Substitutions in a minibinder against CATRA-Associated Small Protein domain-containing protein

Target, CATRA-Associated Small Protein domain-containing protein: MPRGLWKRGKDDDPARASAVREDAAELLRRARDWELSPTRWSVLDEILDSISAAETAGDLKQLAEATGDLRLLDPLRLTPLGPPPPDAPVKTQAPERTRERLNVLVHRLSSGKTGGNR

Starting binder: EEEELERELREILEKYGAKFHISRRLRSDEVLLKKPLPKEKFREMIKELREFMLKFGIDGVYIRHEEFGWIYELERDGKPIIFINPRYLLEQ

A model of the two together, with the target as the first chain:
């Protein structure tokens, strides 16, 4: 049997790559409107570092993992049934630098094909 | 340690056909349900996840359904914040 006649398995799936990139881009667009504590904005900035590195490397696994971390930061996930505790952290809109980073990453993920080498 | 955490979470969630994501940054887990669970099985899963949280020091477990979105959450410290999507309850 000649090799390669029935190739399946190891190749990147373009539909999966597109879905992962679209999922990340949509969540980043939503994040522009979030209100988070300053500590949580710092965590988000670390996640953006991971998303940027994953995009540059074309690493879909890292991109999906960082997107999962970002999803857990979503403040609308936490719809409280009662009043917040009195010591709850004050929430703010995105710092200007973070908003700019979000916009850049949304453009990179929305306008390009996979960003990796190979 | 970290391999044990991931292995034990997988063992719990395989019983319920769920996938997961572990976030070290947030000391939290996302649980993704692909299909609805009967209420009794859902309660069983929640009990196992609470025990898992205590064992590994997990601060939160957040349950999302592929179709219904966020449906439930657990927090280890203090009182739980419970969010249950009404559509998920009505569809059971």
């Amino acid at each position: 049997m000649p090799r390669g006649l029935w190739k399946r398995g190891k190749d990147d799936d373009p539909a999966r790559a597109s879905a992962v990139r679209e999922d990340a881009a949509e969540l980043l667009r939503r994040a522009r409107d979030w209100e988070l504590s300053p500590t949580r904005w710092s965590v988000l900035d670390e996640i953006l570092d991971s998303i940027s590195a994953a995009e540059t490397a074309g690493d879909l696994k890292q991109l999906a993992e960082a997107t999962g971390d970002l999803r857990l930061l979503d403040p609308l996930r936490l719809t409280p049934l009662g009043p917040p505790p009195p010591d709850a952290p004050v929430k703010t809109q995105a710092p200007e630098r973070t908003r700019e980073r979000l916009n850049v990453l949304v453009h990179r993920l929305s306008s390009g094909k996979t960003g990796g080498n190979r | 340690e970290e391999e044990e955490l991931e292995r034990e979470l997988r063992e719990i969630l395989e019983k319920y056909g769920a996938k997961f994501h572990i976030s070290r940054r947030l000391r939290s887990d996302e649980v993704l349900l692909k299909k609805p669970l009967p209420k009794e099985k859902f309660r069983e899963m929640i009990k196992e996840l609470r025990e898992f949280m205590l064992k590994f020091g997990i601060d939160g477990v957040y349950i999302r359904h592929e179709e219904f979105g966020w449906i439930y959450e657990l927090e280890r410290d203090g009182k739980p914040i419970i969010f249950i999507n009404p559509r998920y309850l009505l569809e059971q």

All structures and binding outcomes here were predicted by computation, and none was measured.

1. With F83->K, the binder was predicted to bind less avidly than the starting design, which remained the baseline. The binder's loop residue F83 had rested against target T79, and the mutant could not be placed reliably. Lysine may have been a poor replacement for that aromatic contact in this setting.

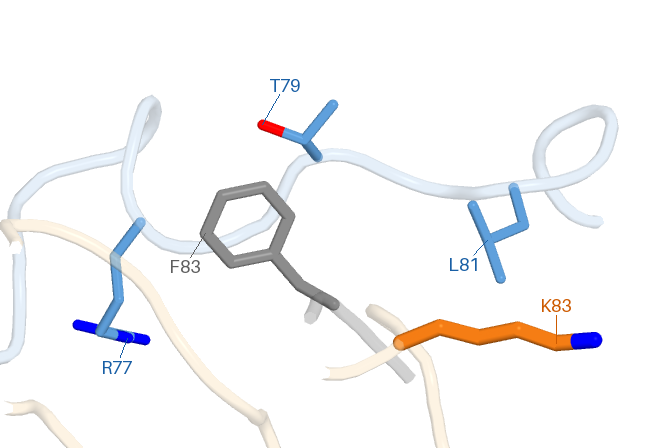
F83->K overlaid on the earlier pose near target R77, T79 and L81, with the old side chain gray, the new orange and target residues blue. Dashes in these pictures mark polar contacts in a single prediction; the text goes by what most predictions agree on, which may be fewer bonds.

2. Next, D29->V was examined, and computed binding was enhanced. This position in the binder's second strand only grazed target L72 before and after, so the contacts did not explain the gain. Valine's preference for strands may have contributed. The mutant became the baseline.

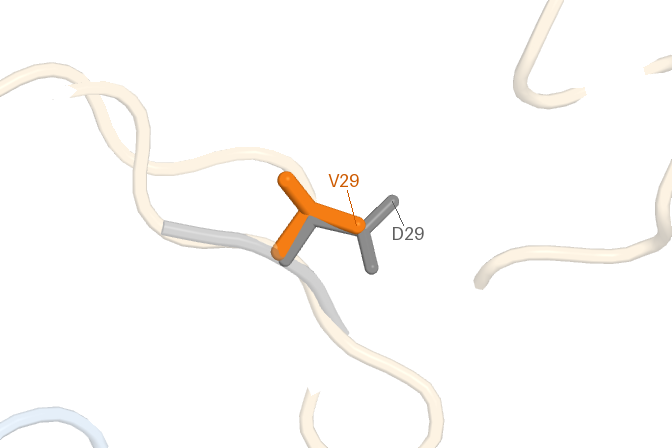
D29->V in the binder, with no target residue near enough to draw.

3. As a variant of the baseline, W70->Y was a far weaker predicted binder and was dropped. W70, in the binder's fourth strand, had lain against target R71 and R77, whereas tyrosine gave no dependable complex. Arginines often stack on aromatic faces, and the smaller ring perhaps could not serve both.

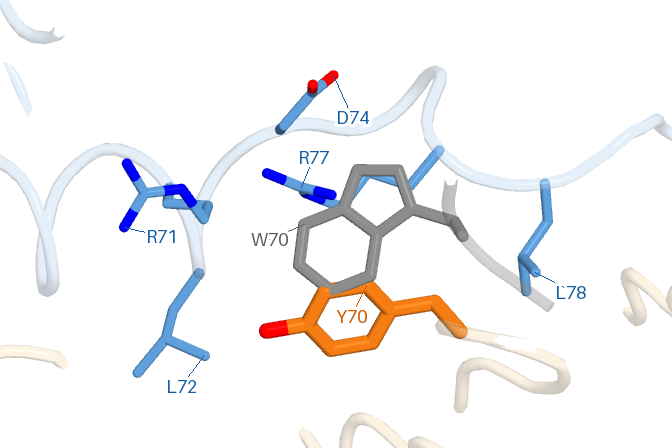
W70->Y beside target R71, D74 and R77.

4. For this binder, R64->Y greatly hindered modelled binding and was set aside. R64, in the binder's third strand, had packed against target R71 although both were positively charged. Removing that apparent repulsion left the binder's placement uncertain, suggesting that the arginine contributed more than it cost.

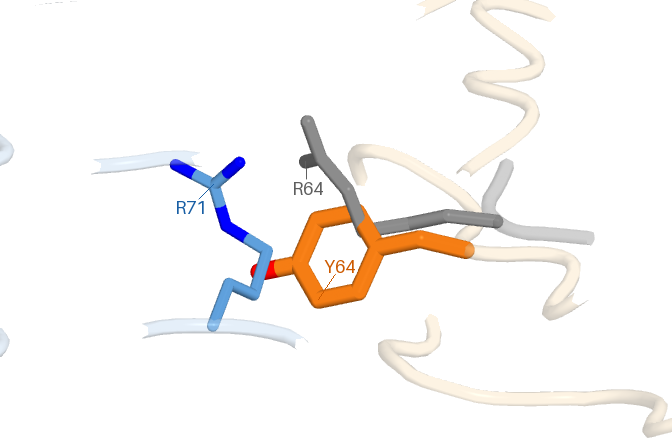
R64->Y beside target R71.

5. The predicted interface after I82->E was plausibly more stable, and this mutant became the baseline. The binder's loop isoleucine had only brushed target L78 and L81, and glutamate made no lasting contact. Elsewhere, binder I81 gained packing against target P80, while binder R25 lost its contact with target V43. A side chain comfortable in water may have let the loop settle differently.

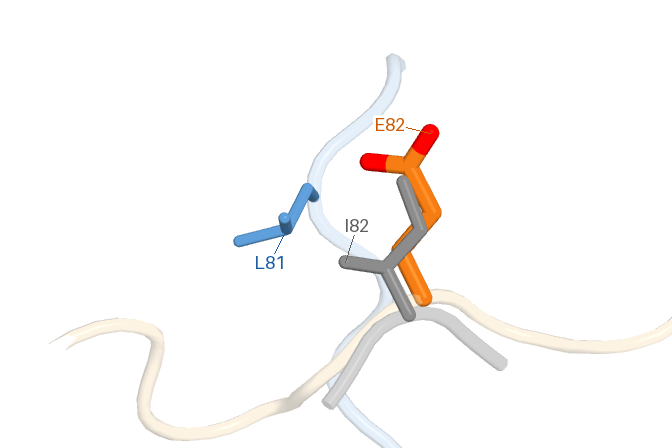
I82->E near target L81.

6. The L26->A + R64->F form gripped the target far less tightly in the prediction and was discarded. Binder loop residue L26 had nestled against target D69, L72 and L73, and binder R64 against target R71. No reliable arrangement emerged for the mutant. Alanine removed hydrophobic bulk and phenylalanine removed a charge, but their effects could not be separated.

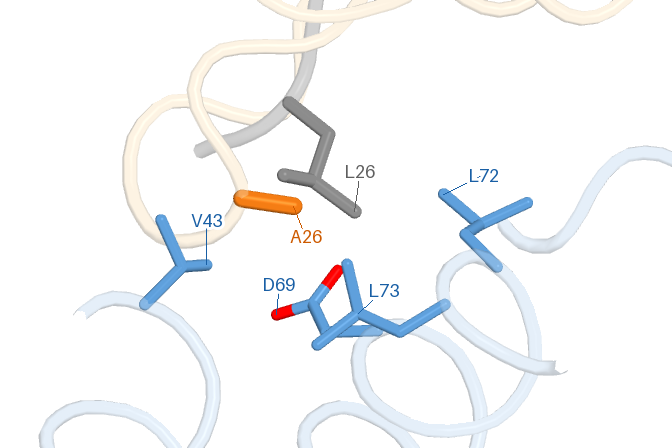
L26->A among target V43, D69, L72 and L73.

7. With E73->D + F83->Y, the binder was expected to bind much as before, so the baseline stood. Either acid at binder position 73, in the fourth strand, merely skimmed target R77 and L78. Binder F83 had by now only a glancing contact with target L81, whereas tyrosine leaned on target R77. The new contact came with no clear net benefit.

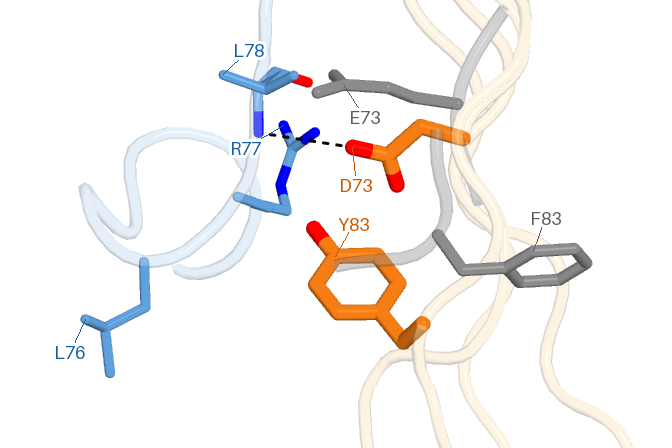
E73->D + F83->Y near target L76, R77 and L78.

8. When R64->E was examined, predicted binding was sharply diminished, and the baseline was kept. Glutamate could in principle have formed a salt bridge with target R71, which binder R64 had touched, yet no trustworthy complex resulted. Simple charge matching was a poor guide here.

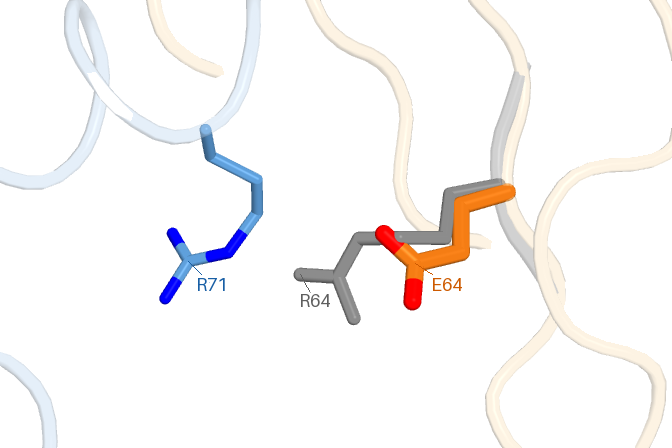
R64->E overlaid on the earlier pose beside target R71.

9. Relative to the baseline, H21->Y + E82->W was a weaker computed binder and was not retained. H21, in the binder's first strand, had packed against target E65 and G68 and hydrogen-bonded to both the side chain and backbone of target D69. Tyrosine kept the side-chain bond and reached target L72, but its backbone bond went to target E65. Binder W82 met target L81, while binder I81 lost target P80. Either substitution could have carried the cost.

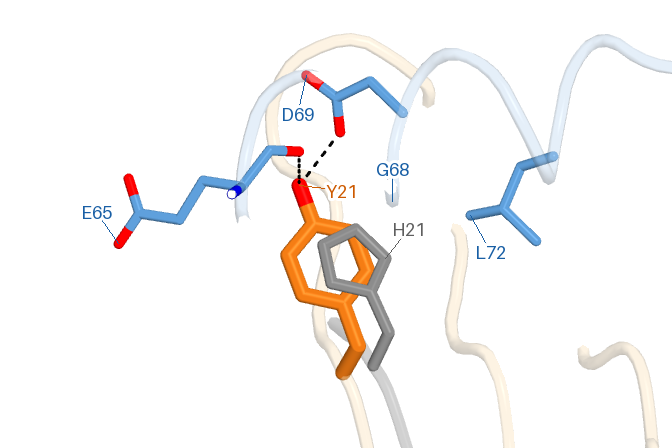
H21->Y beside target E65, G68, D69 and L72.

10. On the baseline now carrying E82, W70->Y severely hindered predicted binding and was again rejected. The tryptophan's packing against target R71 and R77 gave way to an uncertain placement. The same result in two backgrounds strengthened the inference that this site needed the broad indole ring.

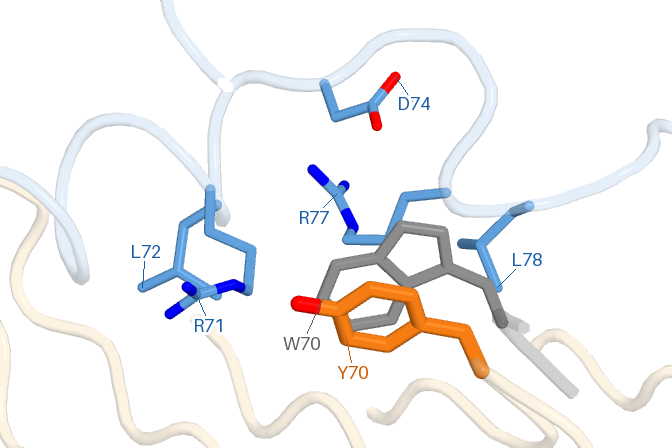
W70->Y among target R71, L72, D74, R77 and L78.

11. The modelled interface after H21->Y alone was plausibly less stable, so histidine stayed. Tyrosine again bonded to the side chain of target D69 but traded that residue's backbone for the backbone of target E65. Binder R64 also lost its packing against target R71. This substitution was therefore unfavorable even without W82, perhaps because the longer ring disturbed the fit around target D69.

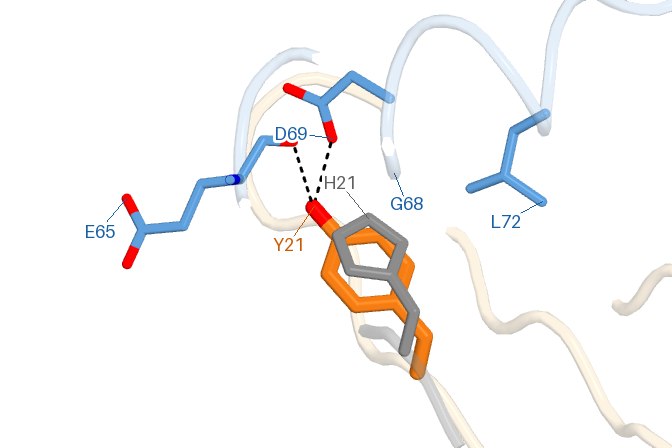
H21->Y with target E65, G68, D69 and L72.

12. The R64->L form was predicted to grip the target far less tightly and was abandoned. Leucine offered a hydrophobic surface where arginine had met target R71, but no convincing complex formed. Aromatic, acidic and aliphatic replacements had now all fared badly, possibly because none reproduced arginine's reach and flat, charged tip.

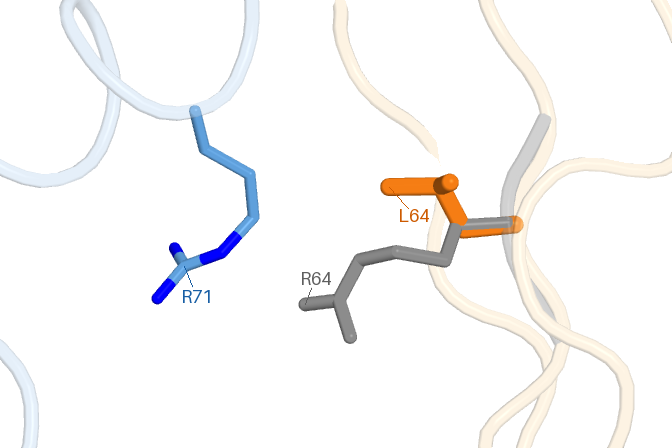
R64->L overlaid on the earlier pose next to target R71.

13. With Y62->Q, the binder was computed to bind less avidly, and the baseline held. Y62, in the binder's third strand, had sat against target L72 and R77. Glutamine kept both contacts and added a hydrogen bond to that arginine, while binder I81 lost target P80. The extra bond apparently did not make up for the aromatic surface and the loop contact.

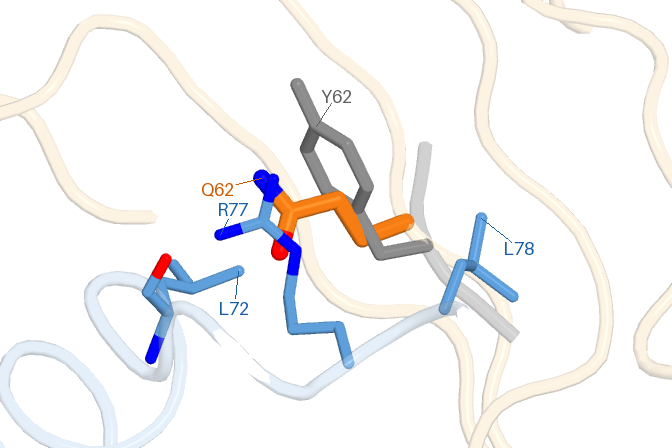
Y62->Q beside target L72, R77 and L78.

14. Here E30->R + E82->Q was examined, and predicted binding was greatly diminished, so neither was kept. E30, in the binder's second strand, had lightly touched target R71 and L72, while binder E82 had no regular partner. The mutant's position on the target was unresolved. Added positive charge near target R71 was a plausible cause, although neither substitution was tested alone.

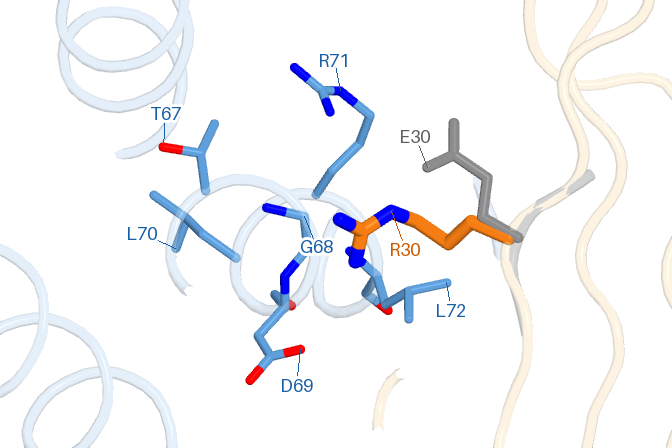
E30->R overlaid on the earlier pose near target G68, R71 and L72.

15. As a variant of the baseline, R25->G was a much weaker modelled binder and was dropped. Binder loop residue R25 had lain along target I47, hydrogen-bonded to target S50 and formed a salt bridge with target D69. Glycine had no side chain to supply these interactions and may also have loosened the loop. No dependable binding arrangement remained.

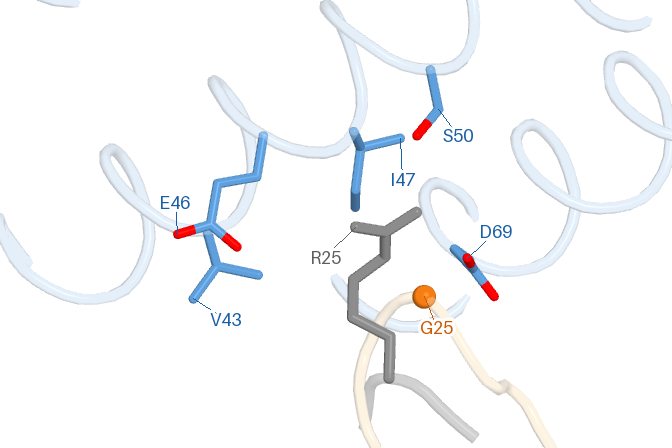
R25->G facing target I47, S50 and D69.

16. For this binder, E73->G + F83->K greatly helped predicted binding, and the mutant became the baseline. Binder K83 lay against target L78, T79 and L81, where phenylalanine had only grazed the last of these. Binder position 73 remained marginal, but binder Y62 and I81 gained contact with target L78, and binder W70 with target L76. Removing the glutamate side chain may have let this stretch of the target approach and meet lysine's long hydrocarbon stem. F83->K alone had been unfavorable in the starting design, and E73->G was never tested alone, so the credit belonged to the pair in this background.

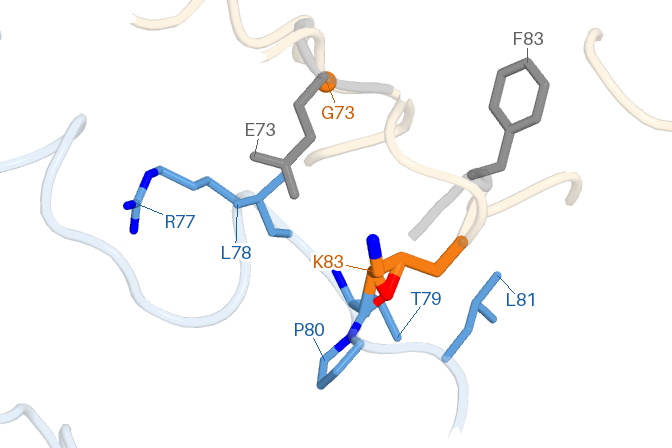
E73->G + F83->K beside target R77, L78, T79, P80 and L81.

17. The computed interface after S23->W was plausibly far less stable, and serine was retained. S23, in the binder's first strand, had hydrogen-bonded to target D69, whereas the mutant could not be positioned with confidence. Tryptophan probably both removed that bond and crowded a site suited to a small polar group.

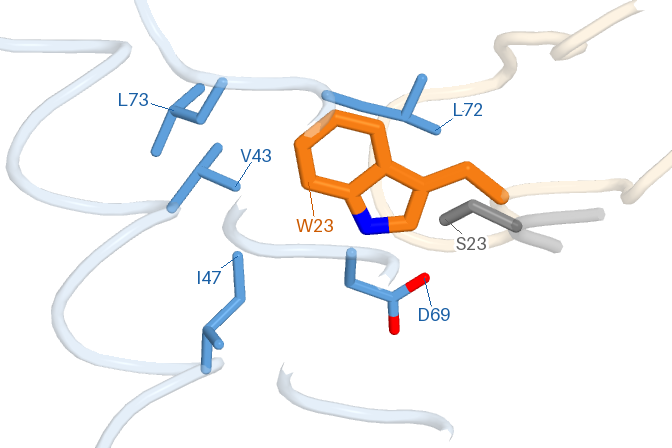
S23->W among target V43, I47, D69, L72 and L73.

18. The R25->N form held the target less tightly in the prediction and was not carried forward. Arginine had contacted target V43 and I47 while bonding to target S50 and D69. Asparagine only brushed target V43 and E46, suggesting that polarity without length or positive charge was insufficient.

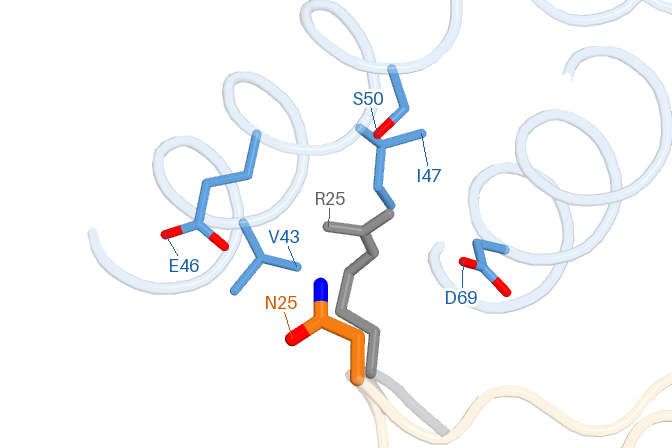
R25->N near target V43, E46, I47, S50 and D69.

19. With R25->V + E75->L, the binder was expected to bind less avidly, leaving the baseline unchanged. Valine met target E46 but made none of arginine's contacts. E75, in the binder's fourth strand, had rested on target L78, while leucine found no steady partner. Binder W70 lost its hydrogen bond to target D74 and its contact with target L76, and binder I81 lost target L78. A new salt bridge between binder E30 and target R71 evidently did not compensate, though each substitution's share of the loss was unknown.

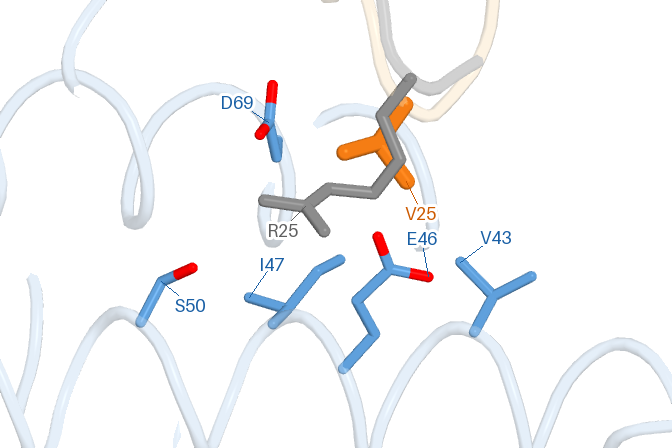
R25->V beside target V43, E46, I47, S50 and D69.

The best design overall was mutant 16, which carried D29->V + E73->G + I82->E + F83->K. It was predicted to bind far better than the start, with a confidently modelled interface.

Final binder: EEEELERELREILEKYGAKFHISRRLRSVEVLLKKPLPKEKFREMIKELREFMLKFGIDGVYIRHEEFGWIYGLERDGKPIEKINPRYLLEQ

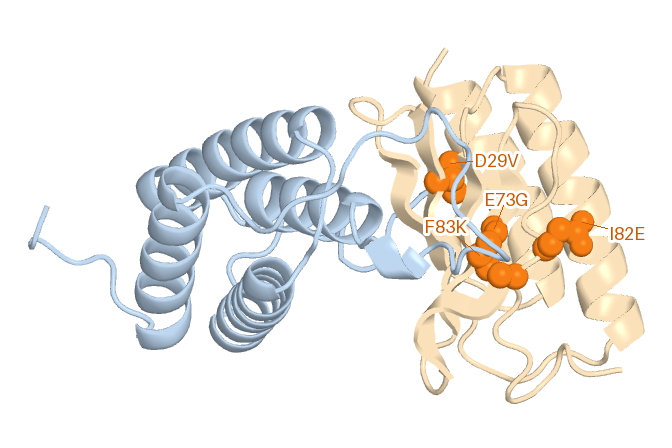
The whole final complex, with the target pale blue, the binder pale orange and side chains that differ from the start as orange spheres.

The predictions favored a binder that surrounded target D69 with polar partners: histidine at position 21, a small hydrogen-bonding serine at 23, and arginine at 25, long enough to reach target V43, I47 and S50 as well. Beside these, hydrophobic binder L26 covered target L72 and L73, although it was never varied alone. Around target R71 and R77, the preferred binder residues were aromatic Y62, the large ring of W70 and, despite its like charge, R64.

Target L78, T79 and L81 were best engaged when the binder paired G73 with K83, with binder E75 and I81 adding packing. At the margins, the predictions preferred valine at binder position 29 and glutamate at 82. They argued against enlarging binder H21 or S23, shortening R25, shrinking Y62 or W70, and replacing R64, even where a substitution offered an extra hydrogen bond or a seemingly better match of charges.